Target sequence: MNYWLLKTEPEEFSIDDLQNKAGAEIWEGIRNYQARNIIRDQIELNDRVLIYHSSCKNVGVAGVGEISKAGYPCPYQFEKSHKYFDPKAESGSPRWYVMDVKFVEKFSSLVSLKQIKQESILKDMVLVKQGRLSVQPVTKDEFEKICSLGRSD

Starting binder sequence: MSLKLKRKVLAAVFMEYGGLASKIADYIVAKHGEGSKEAKDFEEQANDYYEAIDKAIDRAGSVEELERVKEAFMRDIARQRERFERKVAAQ

This is the structural model for those sequences.
């Protein structure tokens, strides 16, 4: 089982939106090759993901999701009228990938980026080193520490 | 040659470049603003570089070739980092 962190803007799609979704959400709109390769090559069914709220007032990890369908070609890259259309993409050679994510848990308190930076075990997280990467690896120890912090009242 | 080995090498090179690219993007955003032409141009340049890495590793036909490709990209990334650090220091 692997662990990841997924960034989302809560005004577009929040942990509450994920919680209220019947079934799984297609995690779409990834157009960075580093994130795309993680989805294509590394993410597996039943992997656990931290849901990180970014570009908002309260930045931090809001909860946990689970991969319910591993990486597959983004269907929208081939649809000319879609906002995620890519004219360079060909059905035999897809450029972009998505995955399906379902809700697992909303934390009782958000684990802020400030809290993460204060924790010695979290200092080497990709989140701290590459803050712009929207899909990123997390170690088991990092995942468990963040969950511990988020479940604390 | 195993796909697992190629994927391992690819992930390592991508993580190395990703660290540099993140610092460059932060510098550009601090200077020109989020969503600026300069920031967008760098994002496109970075994706082109990632794609070049991906294709070169995919084309490697032996373990020896894969190691040569890996080392060549690691050296190139190090040169880019040195140029970037000199640019920042000269401000």
């Amino acid at each position: 089982m692997n662990y990841w962190l997924l960034k989302t803007e809560p005004e577009e799609f929040s942990i509450d939106d994920l919680q209220n979704k019947a079934g799984a959400e297609i995690w779409e709109g990834i157009r960075n090759y580093q994130a795309r390769n993680i989805i294509r090559d590394q993410i597996e069914l039943n992997d656990r993901v931290l849901i990180y709220h970014s570009s908002c007032k309260n930045v931090g990890v809001a909860g946990v999701g689970e991969i319910s369908k591993a990486g597959y070609p983004c269907p929208y890259q081939f649809e000319k009228s879609h906002k995620y259309f890519d004219p360079k993409a060909e059905s035999g050679s897809p450029r972009w990938y998505v995955m399906d994510v379902k809700f697992v848990e909303k934390f009782s308190s958000l684990v802020s980026l400030k809290q993460i930076k204060q924790e010695s075990i979290l200092k080497d997280m990709v989140l701290v080193k590459q803050g712009r990467l929207s899909v990123q690896p997390v170690t088991k120890d990092e995942f468990e520490k963040i969950c511990s912090l988020g479940r604390s009242d | 040659m195993s796909l697992k080995l190629k994927r391992k090498v690819l992930a390592a090179v991508f993580m190395e470049y990703g660290g540099l690219a993140s610092k460059i993007a932060d510098y550009i955003v601090a200077k020109h603003g989020e969503g600026s032409k300069e920031a967008k141009d760098f994002e496109e340049q970075a994706n082109d570089y990632y794609e070049a890495i991906d294709k070169a590793i995919d084309r490697a036909g032996s373990v020896e070739e894969l190691e040569r490709v890996k080392e060549a990209f690691m050296r190139d990334i190090a040169r880019q980092r040195e140029r970037f650090e000199r640019k920042v220091a000269a401000q």

The target is an EVE domain-containing protein from Gammaproteobacteria, and the binder is a 91-residue helical minibinder. The site includes a helical stretch of the target, with Tyr33, Gln34, Arg36, Asn37, Arg40 and Asp41, and a loop running from Gln130 to Leu133. The binder meets it mainly with its first two helices. None of these binders has been made or assayed, so every structure and binding effect is a prediction.

Each variant is compared with the baseline, the best design so far. Mutations always refer to the binder.

## Ala25Arg/Glu34Gln

For the Ala25Arg/Glu34Gln variant, the predicted strength of binding shrinks. Ala25, in helix 1, only grazes the target's Arg132, while the new arginine packs against it. In the binder's loop, Gln34 replaces the salt bridge from Glu34 to Arg132 with a hydrogen bond. Both mutations make the surroundings of a positive residue more positive, a likely cost.

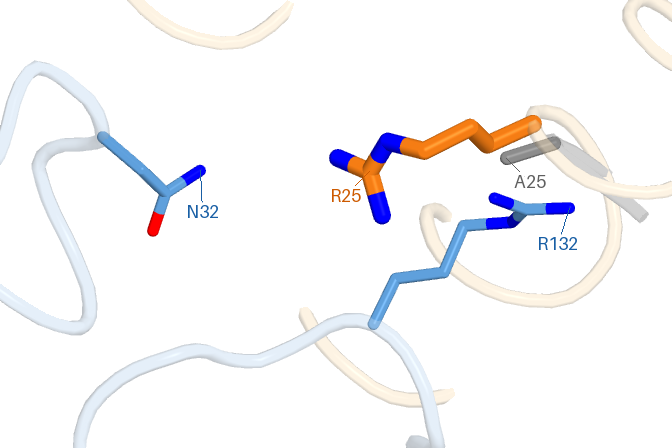
Ala25Arg beside the target's Asn32 and Arg132, with the old side chain gray, the new one orange and target residues blue. Throughout, dashed lines are the polar contacts of just the one model drawn; the description keeps to bonds found in a majority of the models.

## Asp26Asn/Glu34Lys

The computed verdict on Asp26Asn/Glu34Lys is that it destabilizes binding. Asp26, in helix 1, and Glu34 both form salt bridges with the target's Arg132. Asn26 keeps a hydrogen bond to it, but Lys34 finds no lasting partner. Although the binder's Ala25 now packs on Arg132, that probably cannot make up for losing both acidic partners.

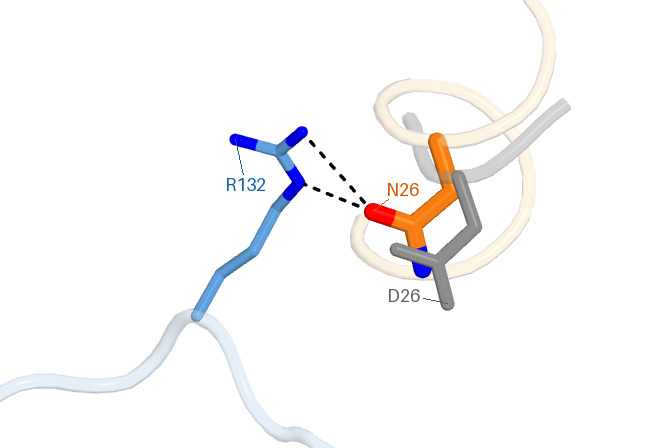
Asp26Asn with the target's Arg132.

## Ala11Asp

When you put Ala11Asp into the binder, predicted affinity falls. Ala11, in helix 1, lightly touches the target's Gln42, and aspartate adds a hydrogen bond to it. That contact does not explain the loss, though stripping water from a charged group may cost more than the bond returns.

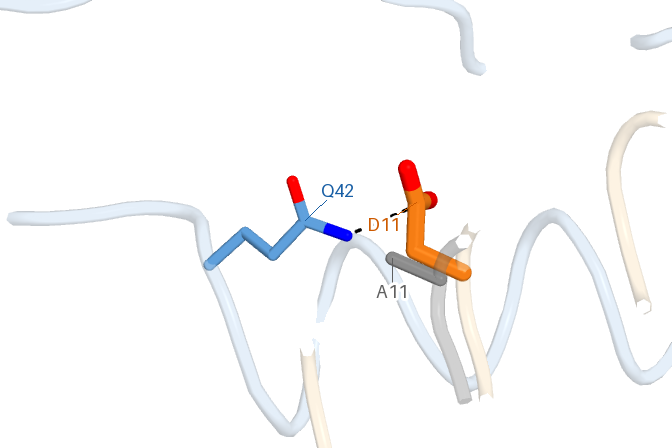
Ala11Asp with the target's Gln42.

## Gly18His/Tyr50His

There is reason to expect that Gly18His/Tyr50His makes binding much weaker. In the baseline, Gly18 in helix 1 sits just within reach of the target's Gln34 and Gln130. Tyr50, in helix 2, packs against the target's Tyr33 and Gln34 and hydrogen-bonds to the latter. The variant cannot be placed reliably on the target, so its contacts are unknown. Crowding at position 18 and poorer packing at 50 are both plausible causes.

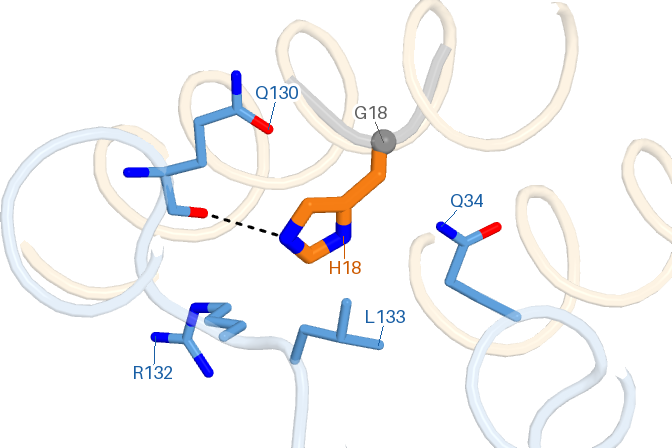
Gly18His among the target's Gln34, Gln130, Arg132 and Leu133.

## Met15Gly/Asp26Glu

With Met15Gly/Asp26Glu, the modelled strength of binding declines. Met15, in helix 1, packs against the target's Val126 and Pro137 and makes a backbone hydrogen bond with Gln130. Glycine keeps none of this and tends to loosen helices. Glu26, though still acidic, loses the salt bridge to the target's Arg132, which pairs with the binder's Glu43 instead. Either mutation could be responsible.

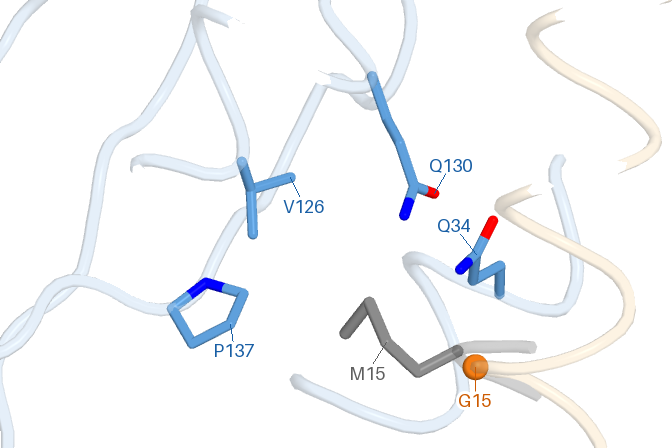
Met15Gly with the target's Gln34, Val126, Gln130 and Pro137.

## Glu43His

For Glu43His, the computed verdict is stabilizing for binding. Glu43, in helix 2, has no persistent contact in the baseline, whereas histidine hydrogen-bonds to the backbone of the target's Arg31. Unlike glutamate, histidine can donate a hydrogen bond, which may suit this spot. The variant becomes the baseline.

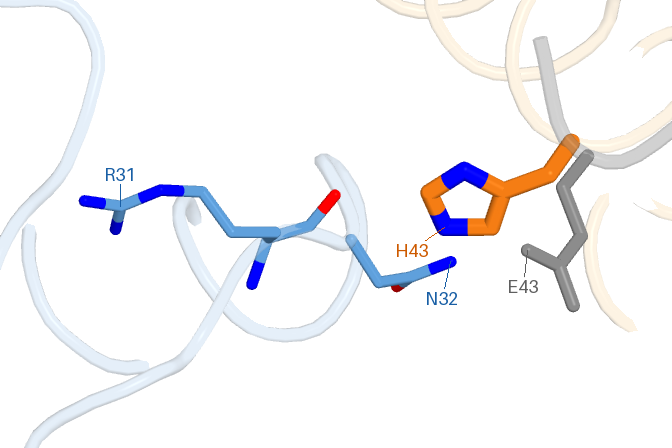
Glu43His beside the target's Arg31 and Asn32.

## Arg7Gln

Put Arg7Gln into the binder, and its predicted affinity drops. Arg7, in helix 1, both packs against the target's Asp41 and forms a salt bridge with it. Glutamine keeps the packing but is neutral, which suggests that positive charge helps here.

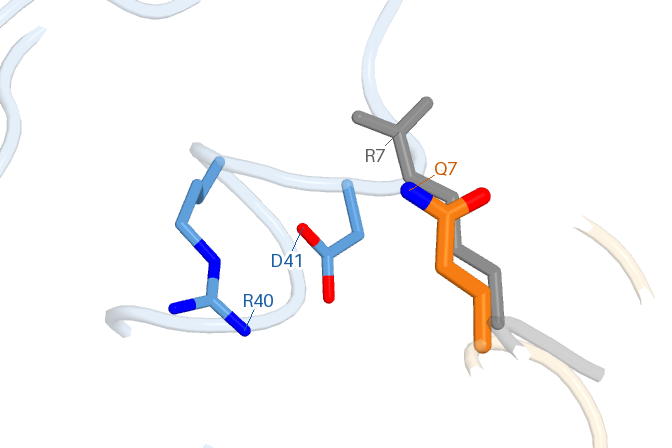
Arg7Gln with the target's Arg40 and Asp41.

## Tyr50Asn

We can expect Tyr50Asn to make binding far weaker. Asparagine still touches the target's Tyr33 but loses both the packing and the hydrogen bond with Gln34. A short polar side chain probably covers too little of this surface, and new packing of the binder's Ala25 on the target's Arg132 does not compensate.

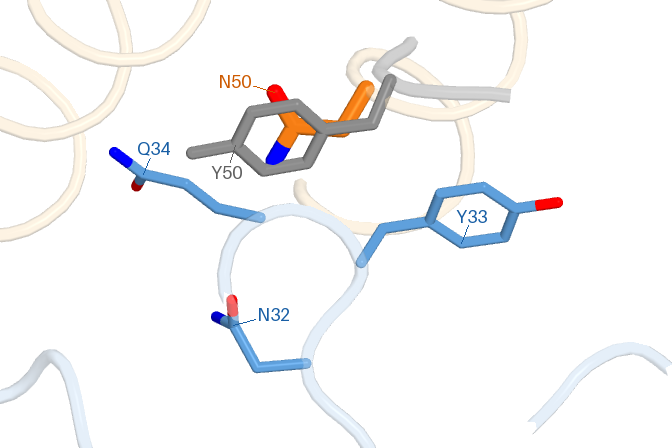
Tyr50Asn with the target's Asn32, Tyr33 and Gln34.

## Arg7Tyr/Leu10Phe

For the Arg7Tyr/Leu10Phe variant, predicted binding strength shrinks sharply. Tyr7 leaves the target's Asp41 and packs on Gln42. Nearby in helix 1, Leu10 brushes the target's Asn37, Arg40 and Asp41, but Phe10 holds no stable contact. The binder's Phe14 also loses its packing on the target's Tyr33, Gln34 and Asn37, and the binder's Asp54 comes close to the similarly charged Asp41. The new rings may keep helix 1 from seating properly.

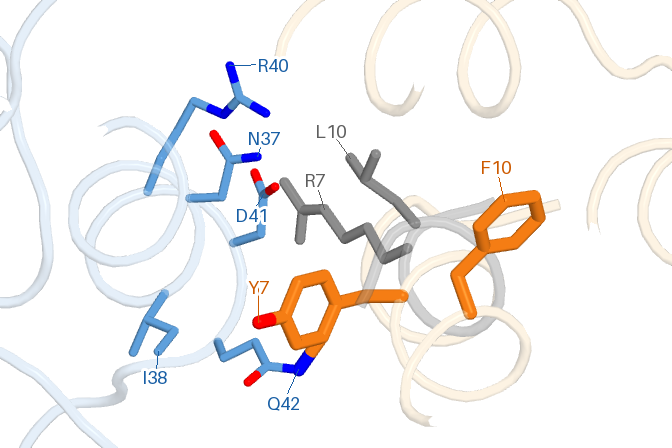
Arg7Tyr/Leu10Phe with the target's Asn37, Ile38, Arg40, Asp41 and Gln42.

## Arg7Lys

The computed verdict on Arg7Lys is roughly neutral for binding. Like glutamine, lysine packs on the target's Asp41 without the salt bridge, so contacts alone do not explain why it fares differently. Its positive charge may still provide a looser attraction. The baseline keeps Arg7.

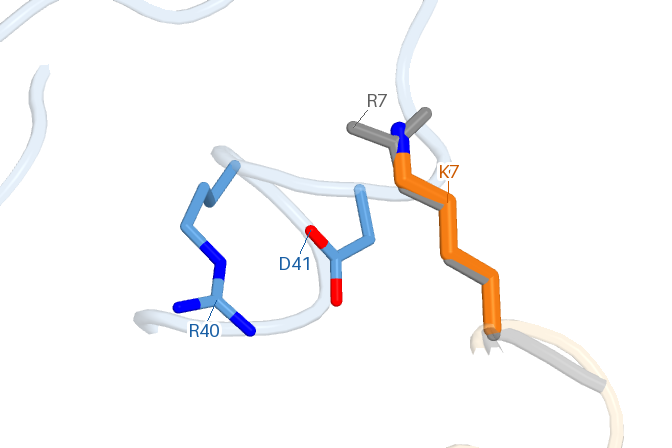
Arg7Lys with the target's Arg40 and Asp41.

## Phe14Pro

When you introduce Phe14Pro, modelled affinity falls. The phenylalanine ring in helix 1 lies against the target's Tyr33, Gln34 and Asn37, while proline only skims Gln34. The binder's His43 and Asn47 also lose their hydrogen bonds to the target's Arg31 backbone, and the binder's Glu51 loses its salt bridge to Arg95. A new bridge from the binder's Lys8 to the target's Glu44 is not enough. Proline may both remove packing and distort the helix.

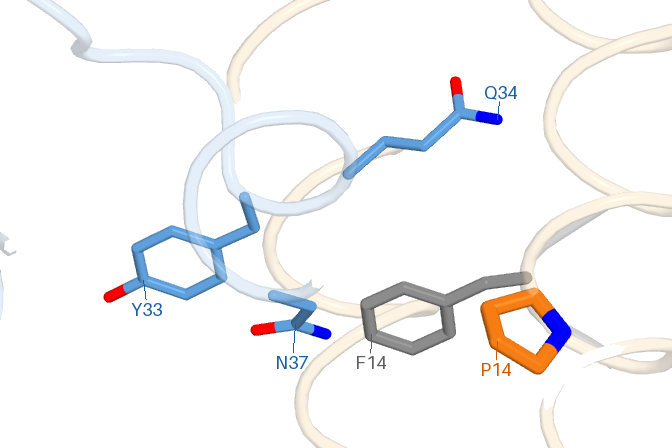
Phe14Pro with the target's Tyr33, Gln34 and Asn37.

## Val29Leu/Asp54Arg

There is reason to expect weaker binding from Val29Leu/Asp54Arg. Val29, in helix 1, packs on the target's Arg132, and leucine loses that contact. Asp54, in helix 2, packs on the target's Tyr33 and forms salt bridges with Arg36 and Arg40. Arginine instead presses a like charge against Arg40 and pairs with Asp41. The binder shifts: its Arg7 trades Asp41 for the target's Glu44, and its Phe14 leaves Tyr33. Charge reversal is a likely culprit, though it is not tested alone.

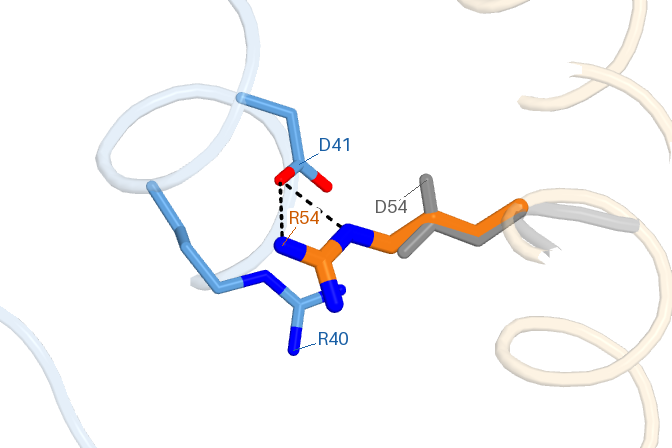
Asp54Arg with the target's Arg40 and Asp41, the old binder laid onto the new pose.

## Ser22Thr/Asp54Val

For Ser22Thr/Asp54Val, the predicted strength of binding shrinks greatly. Ser22, in helix 1, packs on the target's Gln130 in the baseline, but the variant has no trustworthy bound position to compare. Valine cannot reproduce the salt bridges of Asp54, and both new side chains branch near the backbone, which helices tend to disfavor. Either effect may contribute.

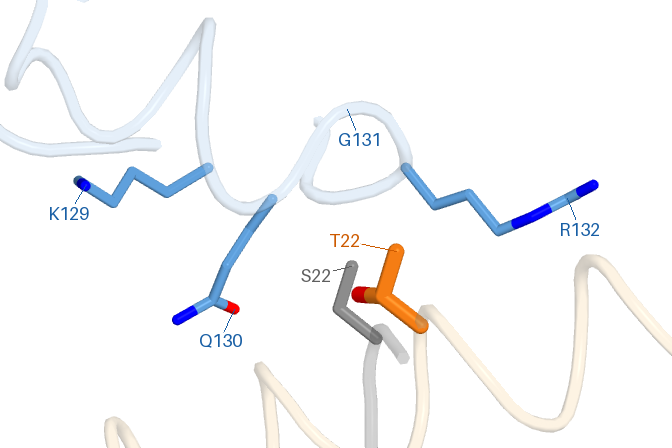
Ser22Thr with the target's Lys129, Gln130, Gly131 and Arg132.

## Ser22Glu/Asp26Asn

Ser22Glu/Asp26Asn is computed to stabilize binding. Where serine packs only on the target's Gln130, Glu22 also reaches Gly131 and Arg132 and hydrogen-bonds to their backbone. A carboxylate is well suited to exposed backbone NH groups. Asn26 exchanges its salt bridge with Arg132 for a hydrogen bond, and the binder's Ala25 packs there too. Asp26Asn fared worse alongside Glu34Lys, so the gain may owe more to Glu22, with Glu34 still in place, but neither mutation is isolated. Both join the baseline.

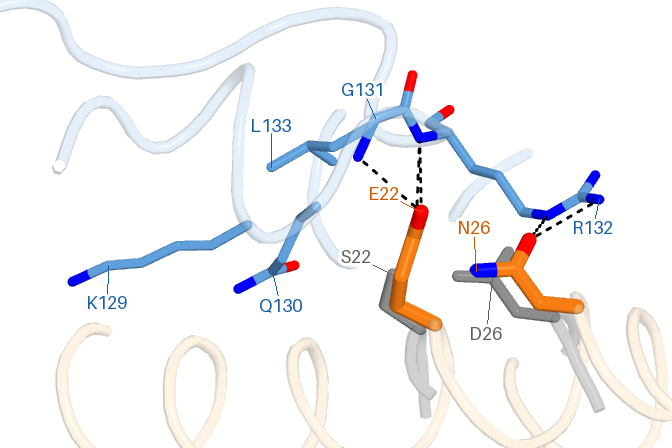
Ser22Glu/Asp26Asn along the target's Lys129, Gln130, Gly131, Arg132 and Leu133.

## Tyr50Leu/Phe73Tyr

When you put Tyr50Leu/Phe73Tyr into the binder, predicted affinity rises. Leucine gives up the hydrogen bond to the target's Gln34 but, unlike asparagine, packs on both Tyr33 and Gln34. This suggests that nonpolar coverage matters more than that bond. Position 73, in helix 3, has no sustained target contact with either ring, so any effect there is probably indirect. The contacts do not reveal which mutation brings the gain, and both are kept.

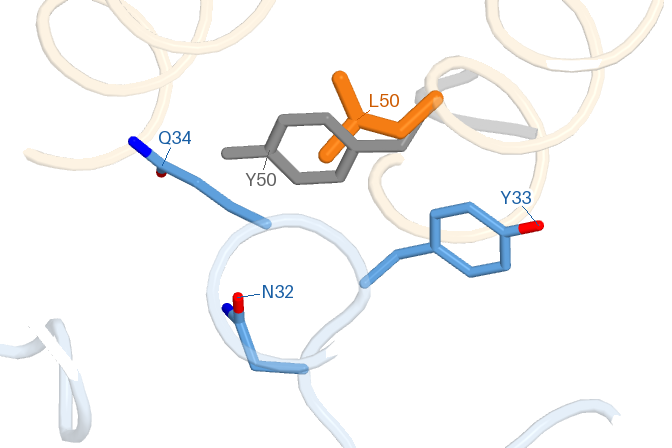
Tyr50Leu with the target's Asn32, Tyr33 and Gln34.

## What the target favors

The best design carries Ser22Glu/Asp26Asn/Glu43His/Tyr50Leu/Phe73Tyr. It is predicted to bind far better than the starting binder, and its interface is modelled with confidence.

Final binder sequence: MSLKLKRKVLAAVFMEYGGLAEKIANYIVAKHGEGSKEAKDFHEQANDYLEAIDKAIDRAGSVEELERVKEAYMRDIARQRERFERKVAAQ

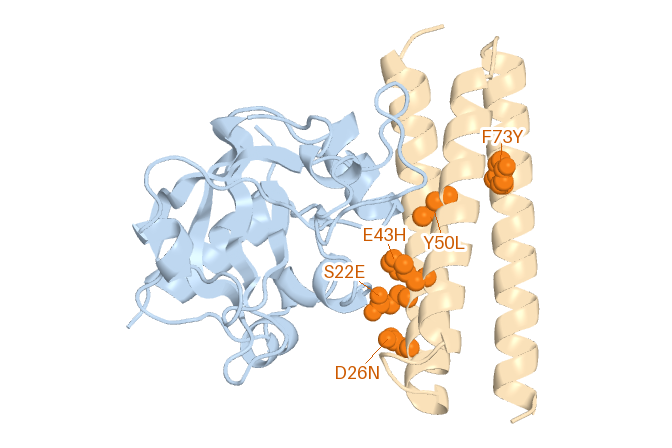
The final complex, with the target pale blue, the binder pale orange and the side chains that differ from the start as orange spheres.

The predictions favor substantial nonpolar side chains at binder positions 14 and 50, covering the target's Tyr33 and Gln34, with Met15 against Pro137. Around this patch, they favor hydrogen bonds to the target's backbone: from the binder's Glu22 to Gly131 and Arg132, from His43 to Arg31, and from Asn47 to Arg31 and Tyr33.

They also favor complementary charges: arginine or lysine at binder position 7 for the target's Asp41, Asp54 for Arg36 and Arg40, and Glu34, supported by a polar residue at 26, for Arg132. The binder's Glu44 and Glu51 add salt bridges to the target's Lys88 and Arg95, though neither is varied here.

The predictions disfavor proline at binder position 14, a short polar residue at 50, aspartate at 11 and neutral glutamine at 7. On the less certain evidence of paired mutations, they also argue against new positive charge facing the target's arginines, added bulk at 10 or 18, glycine at 15 and loss of the acid at 54.